Nanobody design against a DUF2513 domain-containing protein

Target sequence: MKRNWDLIRLILIAVEENEDHNKTITDKDIPGHDPALVAYQMRLLKEAGLVDAHCVAFTSEPGECFVFSLTWEGHEFLDQIRSKTLWNKTVGVIQEKGLDLSFSTIKAAAAAVAKSLINF

Starting nanobody (both chains are numbered sequentially): EVQLVESGGGLVQAGDSLRLSCTASGRTSSIFSMAWFRQAPGKEREFVSVINAKAGLTDYADSVRGRFSISADSAKNTVYLQMNSLKPEDTAVYYCAVREAGTGGDYTDPKGYSHWGQGTQVTVSS

Predicted starting complex, target first:
């Protein structure tokens, strides 16, 4: 399974918008996507320190994830890519340079896009 | 404590369109997603469509994919179901339902939904 950056963005939005602190967001809560693929993204987000989550893996299954909240770093990352307009520009810049989407390329491109909007 | 009110049902002919609405009120902060289910006489409630409006996430039952479209107006706590190319087999009572996060079940399973509307009848004549 691969990282799916569009899905990662949507998961982060859904986690941020969950106002019920007693409820987690699971891999089965994300409409229109295979729960196994969602669980994979959620596990990677936990490993990257972007969400507080508990993930359970079985040897024969992709596992389950229960996401509680964004971490501080998760909020900072989402703030750079929450806007659909900014996200599209960020992806466009990366692709025009012939680069793959990655955490480092997204952060760098998103920062560059944001700076161009804050010109003096 | 969430209340749901559906509207827009009626009698139409095959090939026609209808638009259903569902407005949520009360303790709406607990809503993670909203869905449409339907129940034909003598059958179980079946999943039609679901939306998480804030994240822009949707899904559809295979029997309606490409014909039905779910959308939301978050400012109004309202969800719409645009039903195009209606068939006689679409005849049912349509229910709006809300789901809280972390229910652990499949969003196509009615048991995962905490609140339901009273339903609106859709009848498609052949």
């Amino acid at each position: 399974m691969k990282r799916n950056w569009d899905l990662i963005r949507l998961i982060l939005i859904a986690v941020e918008e969950n106002e019920d602190h007693n409820k987690t967001i699971t891999d089965k809560d994300i409409p229109g996507h295979d729960p196994a693929l969602v669980a994979y993204q959620m596990r990677l987000l936990k490993e990257a320190g972007l969400v507080d989550a508990h993930c359970v893996a079985f040897t024969s299954e992709p596992g389950e994830c229960f996401v509680f909240s964004l971490t501080w770093e998760g909020h900072e990352f989402l703030d750079q890519i929450r806007s659909k307009t900014l996200w599209n520009k960020t992806v466009g810049v990366i692709q025009e340079k012939g680069l793959d989407l990655s955490f480092s390329t997204i952060k760098a491109a998103a920062a560059a896009v944001a700076k161009s909007l804050i010109n003096f | 404590e969430v209340q749901l009110v559906e509207s827009g049902g009626g009698l139409v002919q095959a090939g026609d369109s209808l638009r259903l609405s569902c407005t949520a009120s009360g303790r709406t902060s607990s809503i993670f997603s909203m869905a449409w289910f339907r129940q034909a006489p003598g059958k179980e409630r079946e999943f039609v469509s679901v939306i998480n409006a804030k994240a822009g996430l949707t899904d559809y039952a295979d029997s309606v994919r490409g014909r039905f479209s779910i959308s939301a107006d978050s400012a109004k706590n309202t969800v719409y179901l645009q039903m195009n190319s209606l068939k006689p087999e679409d005849t049912a009572v349509y229910y709006c339902a809300v789901r809280e996060a972390g229910t652990g079940g499949d969003y196509t399973d009615p048991k995962g939904y905490s609140h339901w509307g009273q339903g609106t009848q859709v009848t498609v004549s052949s």

All structures and binding outcomes here are computed predictions, not measurements.

Candidate 1. S30R, in the binder's CDR1, is predicted to diminish binding sharply. S30 has no stable contact with the target, and with arginine there the nanobody cannot be placed reliably. The substitution adds bulk and positive charge, but the contacts do not explain the loss. The starting design stays.

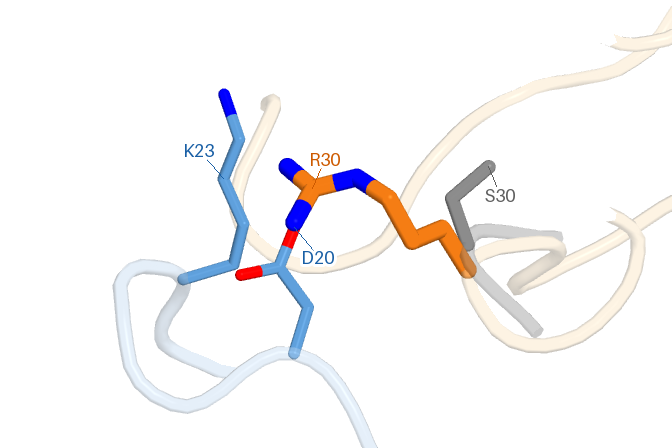
S30R laid onto the earlier pose near target D20 and K23, with the old side chain gray, the new one orange and target residues blue. The close-ups each come from a single predicted structure, whose polar contacts are dashed; the text follows the consensus of the predictions, so the two can differ.

Candidate 2. N52L/D106Y, in CDR2 and CDR3, is predicted to bind more tightly. Neither original residue touches the target consistently. Now L52 rests against target P31, and Y106 lies against target K28 and P35. Proline rings and the carbon stem of lysine are good partners for nonpolar surfaces, so either substitution could contribute. Both carry forward in the best design so far.

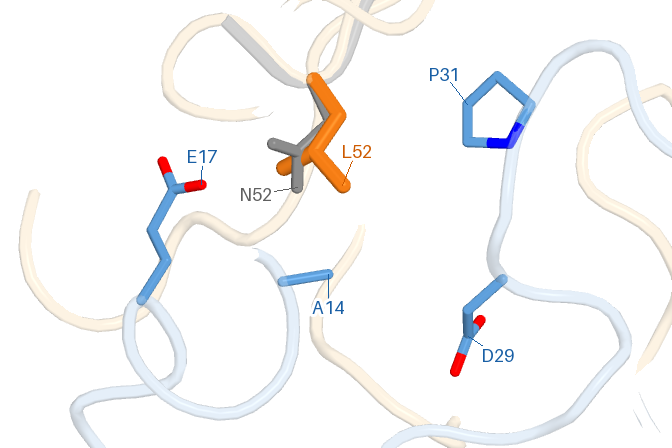
N52L with target A14, E17, D29 and P31.

Candidate 3. E100I/Y106R, both in CDR3, is expected to hurt binding badly. Binder E100 forms a salt bridge with target K23, which isoleucine cannot do. Arginine at 106 replaces the ring beside target K28 and P35, and could bring like charges together. No dependable complex emerges, and the pair is dropped.

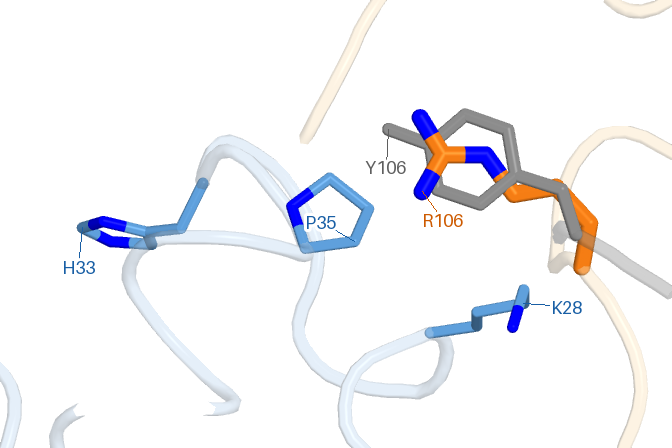
Y106R with target K28, H33 and P35.

Candidate 4. With F32I/L57W, the nanobody is predicted to bind far more weakly. F32 in CDR1 sits against target I25 and D29, while L57 in CDR2 meets target L10 and P31. Both replacements are hydrophobic, but isoleucine branches near the backbone and tryptophan is much larger than leucine. Either shape might fit poorly, though the resulting pose is too uncertain to tell.

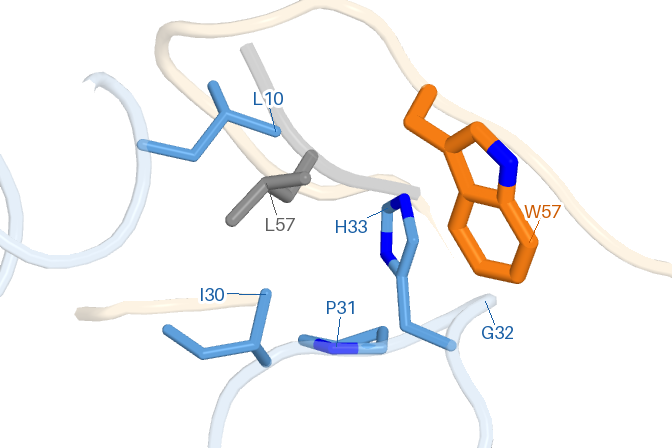
L57W with target L10, I30, P31, G32 and H33.

Candidate 5. G105T/Y107R, in CDR3, is predicted to diminish binding greatly. Binder G105 only grazes target K28, whereas Y107 covers target P31 and hydrogen-bonds to the backbone of G32. Arginine may be unable to fill both roles, and threonine may restrict the loop. The variant has no trustworthy placement and is set aside.

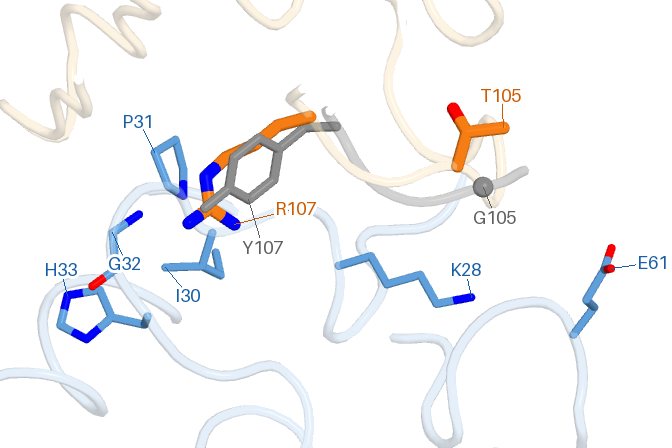
G105T/Y107R with target K28, I30, P31, G32, H33 and E61.

Candidate 6. F32L/A55E is expected to hurt binding severely. Leucine replaces the binder's ring at target I25 and D29. Glutamate replaces A55, a CDR2 residue that touches target I13 on a helix. A carboxylate is costly to bury against nonpolar side chains, but with no reliable model of the complex, this candidate alone cannot assign blame.

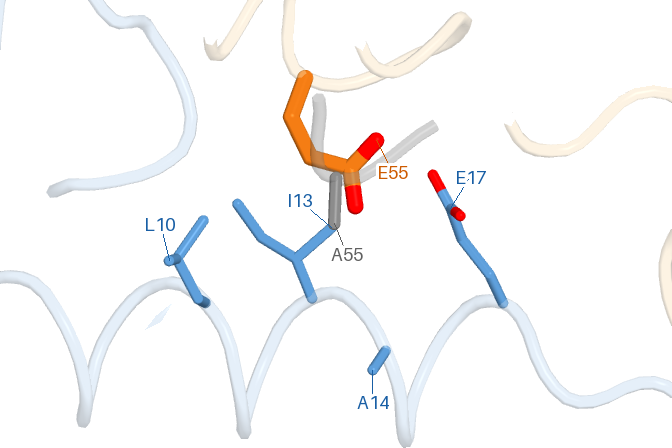
A55E with target L10, I13, A14 and E17.

Candidate 7. For R99I/A101Q, in CDR3, the prediction is much weaker binding. Isoleucine removes the salt bridge from binder R99 to target D29. A101 brushes target N18, K23, T24, I25 and D29, so glutamine may be crowded there. The docking becomes uncertain, and neither substitution is kept.

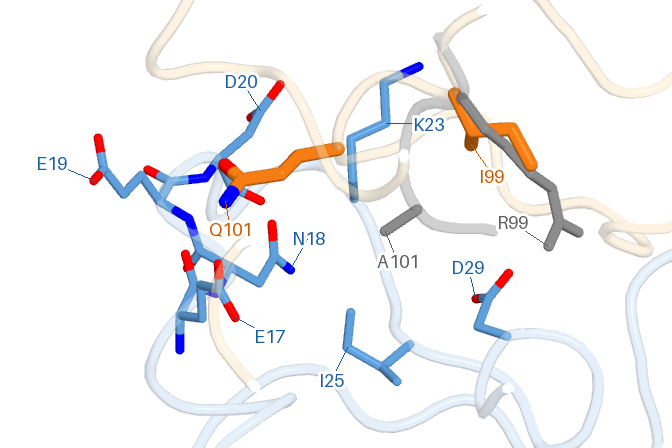
R99I/A101Q laid onto the earlier pose, with target residues including N18, K23, I25 and D29.

Candidate 8. F32Y/L52M is predicted to bind much more weakly. Tyrosine adds a hydroxyl to the binder's ring beside target I25 and D29, and methionine puts a longer, more flexible chain where L52 meets target P31. Both changes look conservative, yet no convincing pose remains. The contacts offer no clear explanation.

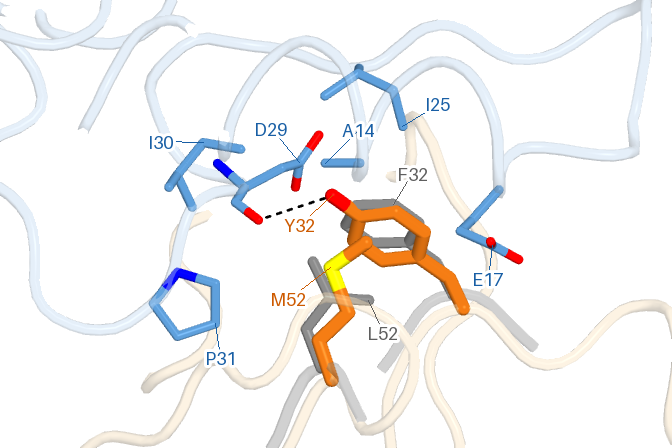
F32Y/L52M with target A14, E17, I25, D29, I30 and P31.

Candidate 9. F32L on its own is predicted to boost binding. Leucine keeps the contacts with target I25 and D29, and binder L52 now also reaches target A14, perhaps because the neighboring side chains settle differently. This becomes the best design so far. Candidate 6 differs from it only by A55E, which points to that glutamate as the source of the earlier loss.

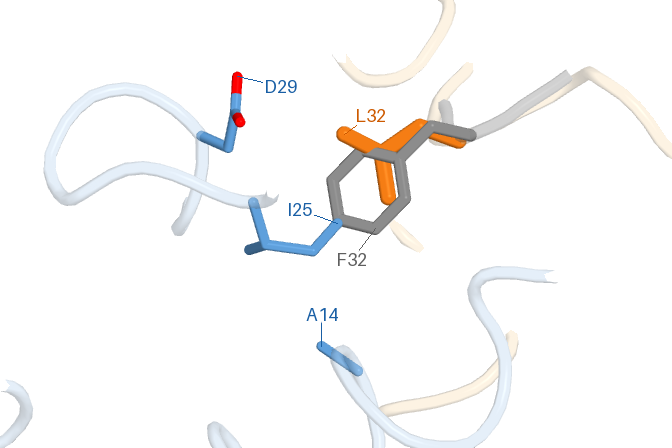
F32L with target A14, I25 and D29.

Candidate 10. L52F/T58Y, both in CDR2, is expected to hurt binding considerably. Binder L52 lies against target A14 and P31, while T58 makes only glancing contact with target P31 and G32. Two aromatic rings may be more than this region can hold, although the modelled complex is too doubtful to show a clash. The pair is discarded.

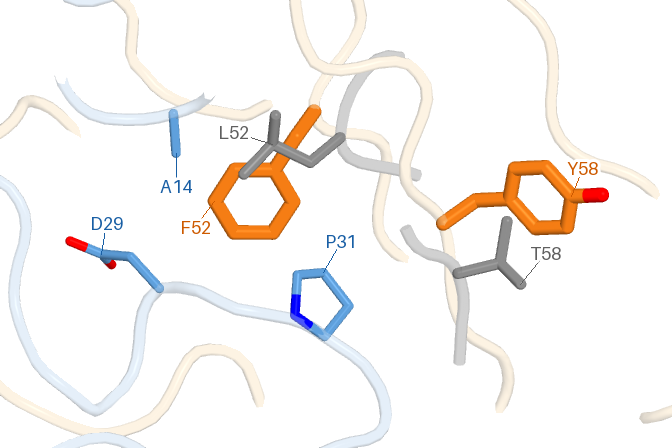
L52F/T58Y with target A14, D29 and P31.

Candidate 11. L52Q/G102I is predicted to diminish binding steeply. Glutamine brings a polar amide to the nonpolar spot at target A14 and P31. In CDR3, G102 makes a backbone-to-backbone hydrogen bond with target T24, a close approach that a branched side chain could obstruct. Either might explain why the nanobody no longer docks dependably.

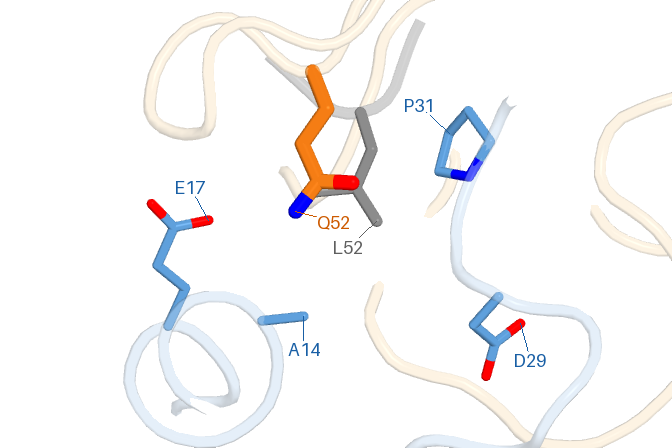
L52Q with target A14, E17, D29 and P31.

Candidate 12. With E100D/T103V, in CDR3, binding is predicted to be far weaker. Aspartate keeps the charge of binder E100 but is a carbon shorter, and may not reach target K23. T103 has no lasting target contact, though valine could alter the loop by removing its hydroxyl. No credible pose is available to separate these possibilities.

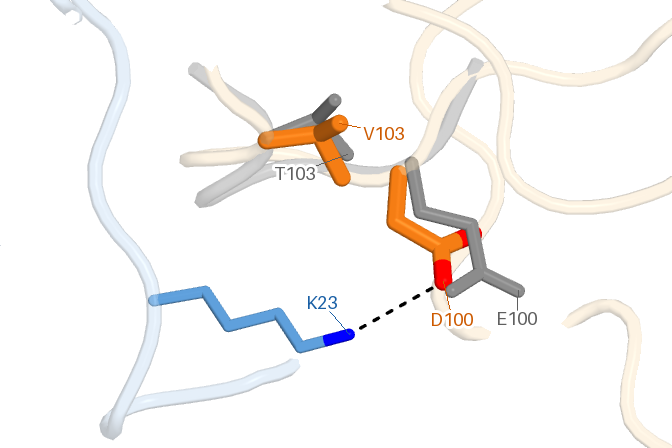
E100D/T103V with target K23.

Candidate 13. R27K/Y106F is expected to hurt binding. Position 27, in the binder's CDR1, has no regular target contact with either side chain, and F106 lies against target K28 and P35 just as tyrosine does. The contacts therefore do not account for the decline. R27 and Y106 are retained.

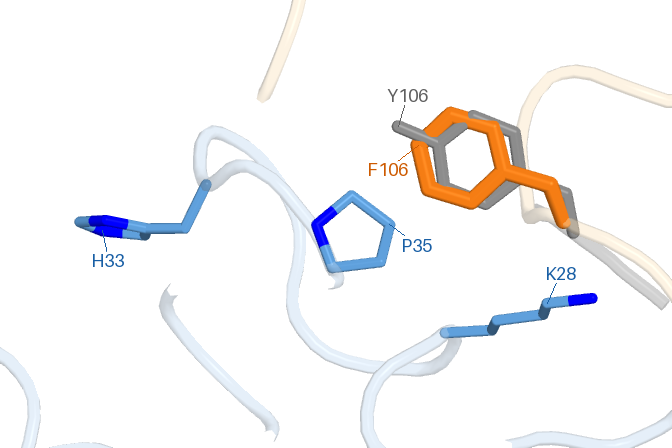
Y106F with target K28, H33 and P35.

Candidate 14. L32W/A55M is predicted to bind more tightly. W32 keeps target I25 and D29, extends to A14, E17 and N18, and hydrogen-bonds to the backbone of D29, a role suited to its ring NH. M55 spreads from target I13 onto L10 and A14. Binder G102 also gains a hydrogen bond to D29, while binder L52, L57 and D59 lose contact with target A14, I30 and P31, respectively. Broader coverage of the helix plausibly outweighs those losses, though neither substitution can be credited alone. Both join the best design so far.

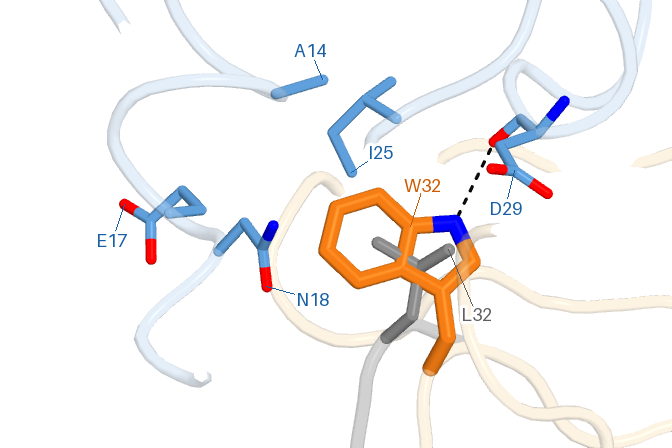
L32W with target A14, E17, N18, I25 and D29.

Candidate 15. A101E/G102F, in CDR3, is predicted to diminish binding greatly. E101 now leans on target K23, and F102 on target T26 and F66. However, the hydrogen bonds from binder G102 to target T24 and D29 disappear, and binder E100 trades its salt bridge with K23 for a backbone hydrogen bond. The new packing apparently does not repay the lost polar contacts, and the pair is dropped.

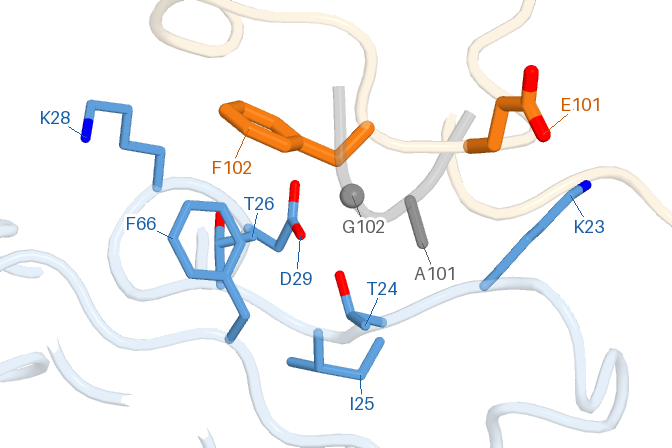
A101E/G102F with target K23, T24, I25, T26, K28, D29 and F66.

Candidate 16. M55F is expected to hurt binding badly. Binder M55 lies along target L10, I13 and A14, and with phenylalanine the nanobody has no reliable placement. As this is a single substitution, the loss belongs to position 55. A flexible chain can probably follow the helix surface where a broad, rigid ring cannot. Methionine stays.

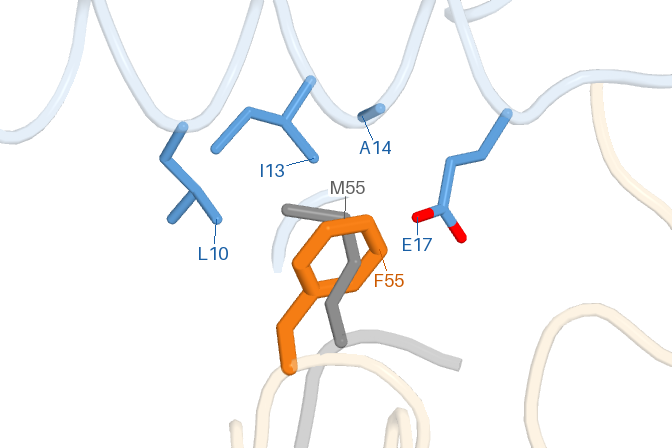
M55F with target L10, I13, A14 and E17.

Candidate 17. L57V/Y107R is predicted to bind far more weakly. Valine shortens the binder side chain that spans target L10 and P31, and arginine again removes the tyrosine serving target P31 and G32. The pose is left unresolved. Both candidates carrying Y107R fare badly, which casts suspicion on it without isolating it.

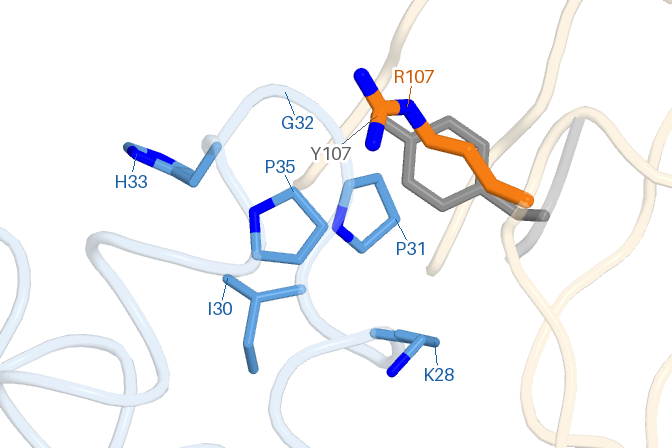
Y107R laid onto the earlier pose, with target K28, I30, P31, G32, H33 and P35.

Candidate 18. L52A/R99W is predicted to diminish binding. Binder A52 still touches target P31, though alanine offers less surface. W99 hydrogen-bonds to target D29 in place of arginine's salt bridge. Both partners are retained, but a smaller nonpolar contact or the missing charge attraction could explain the decline. Neither substitution is kept.

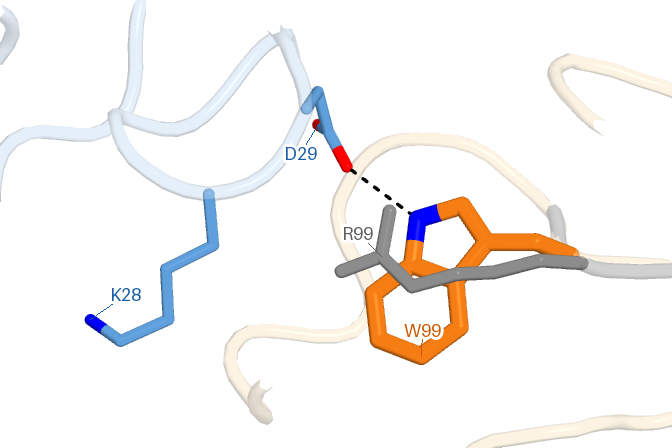
R99W with target K28 and D29.

The best design overall is candidate 14, which carries F32W/N52L/A55M/D106Y relative to the start. It is predicted to bind far more tightly than the starting nanobody, and its modelled interface is moderately confident.

Final sequence: EVQLVESGGGLVQAGDSLRLSCTASGRTSSIWSMAWFRQAPGKEREFVSVILAKMGLTDYADSVRGRFSISADSAKNTVYLQMNSLKPEDTAVYYCAVREAGTGGYYTDPKGYSHWGQGTQVTVSS

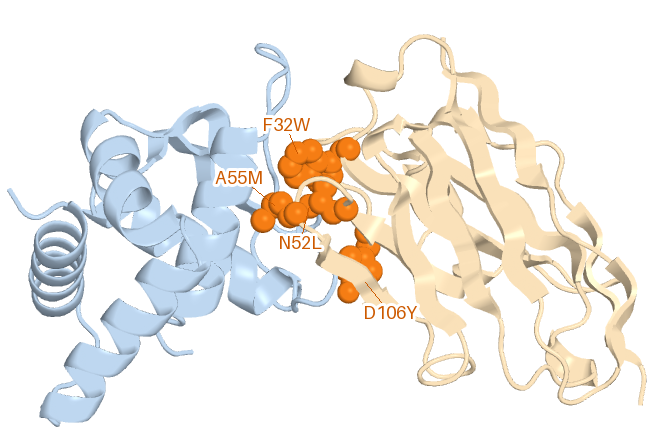
The whole final complex, with the target pale blue, the binder pale orange and the side chains that differ from the start as orange spheres.

The predictions favor a binder that covers the target's helix at L10, I13 and A14 and the loop around P31 with well-fitted nonpolar side chains. Tryptophan at binder position 32 links the helix to target I25 and D29, and flexible methionine at 55 follows the helix surface. V50, L52 and L57 gather around target P31. Tyrosine at 107 covers that proline and hydrogen-bonds to G32, while tyrosine at 106 meets target K28 and P35.

Around this packing, the models favor keeping the polar partners: binder R99 for target D29, E100 for K23, and K54 beside E17. Glycine at 102 appears to let the binder's backbone approach target T24 and D29.

The clearest things to avoid, according to the predictions, are glutamate and phenylalanine at binder position 55. Evidence from paired substitutions is less certain, but it argues against bulk at 101 and 102, arginine at 106 or 107, resizing L52 or L57, and disturbing either salt bridge. Positions without steady target contact also call for care, since S30R alone is predicted to diminish binding sharply.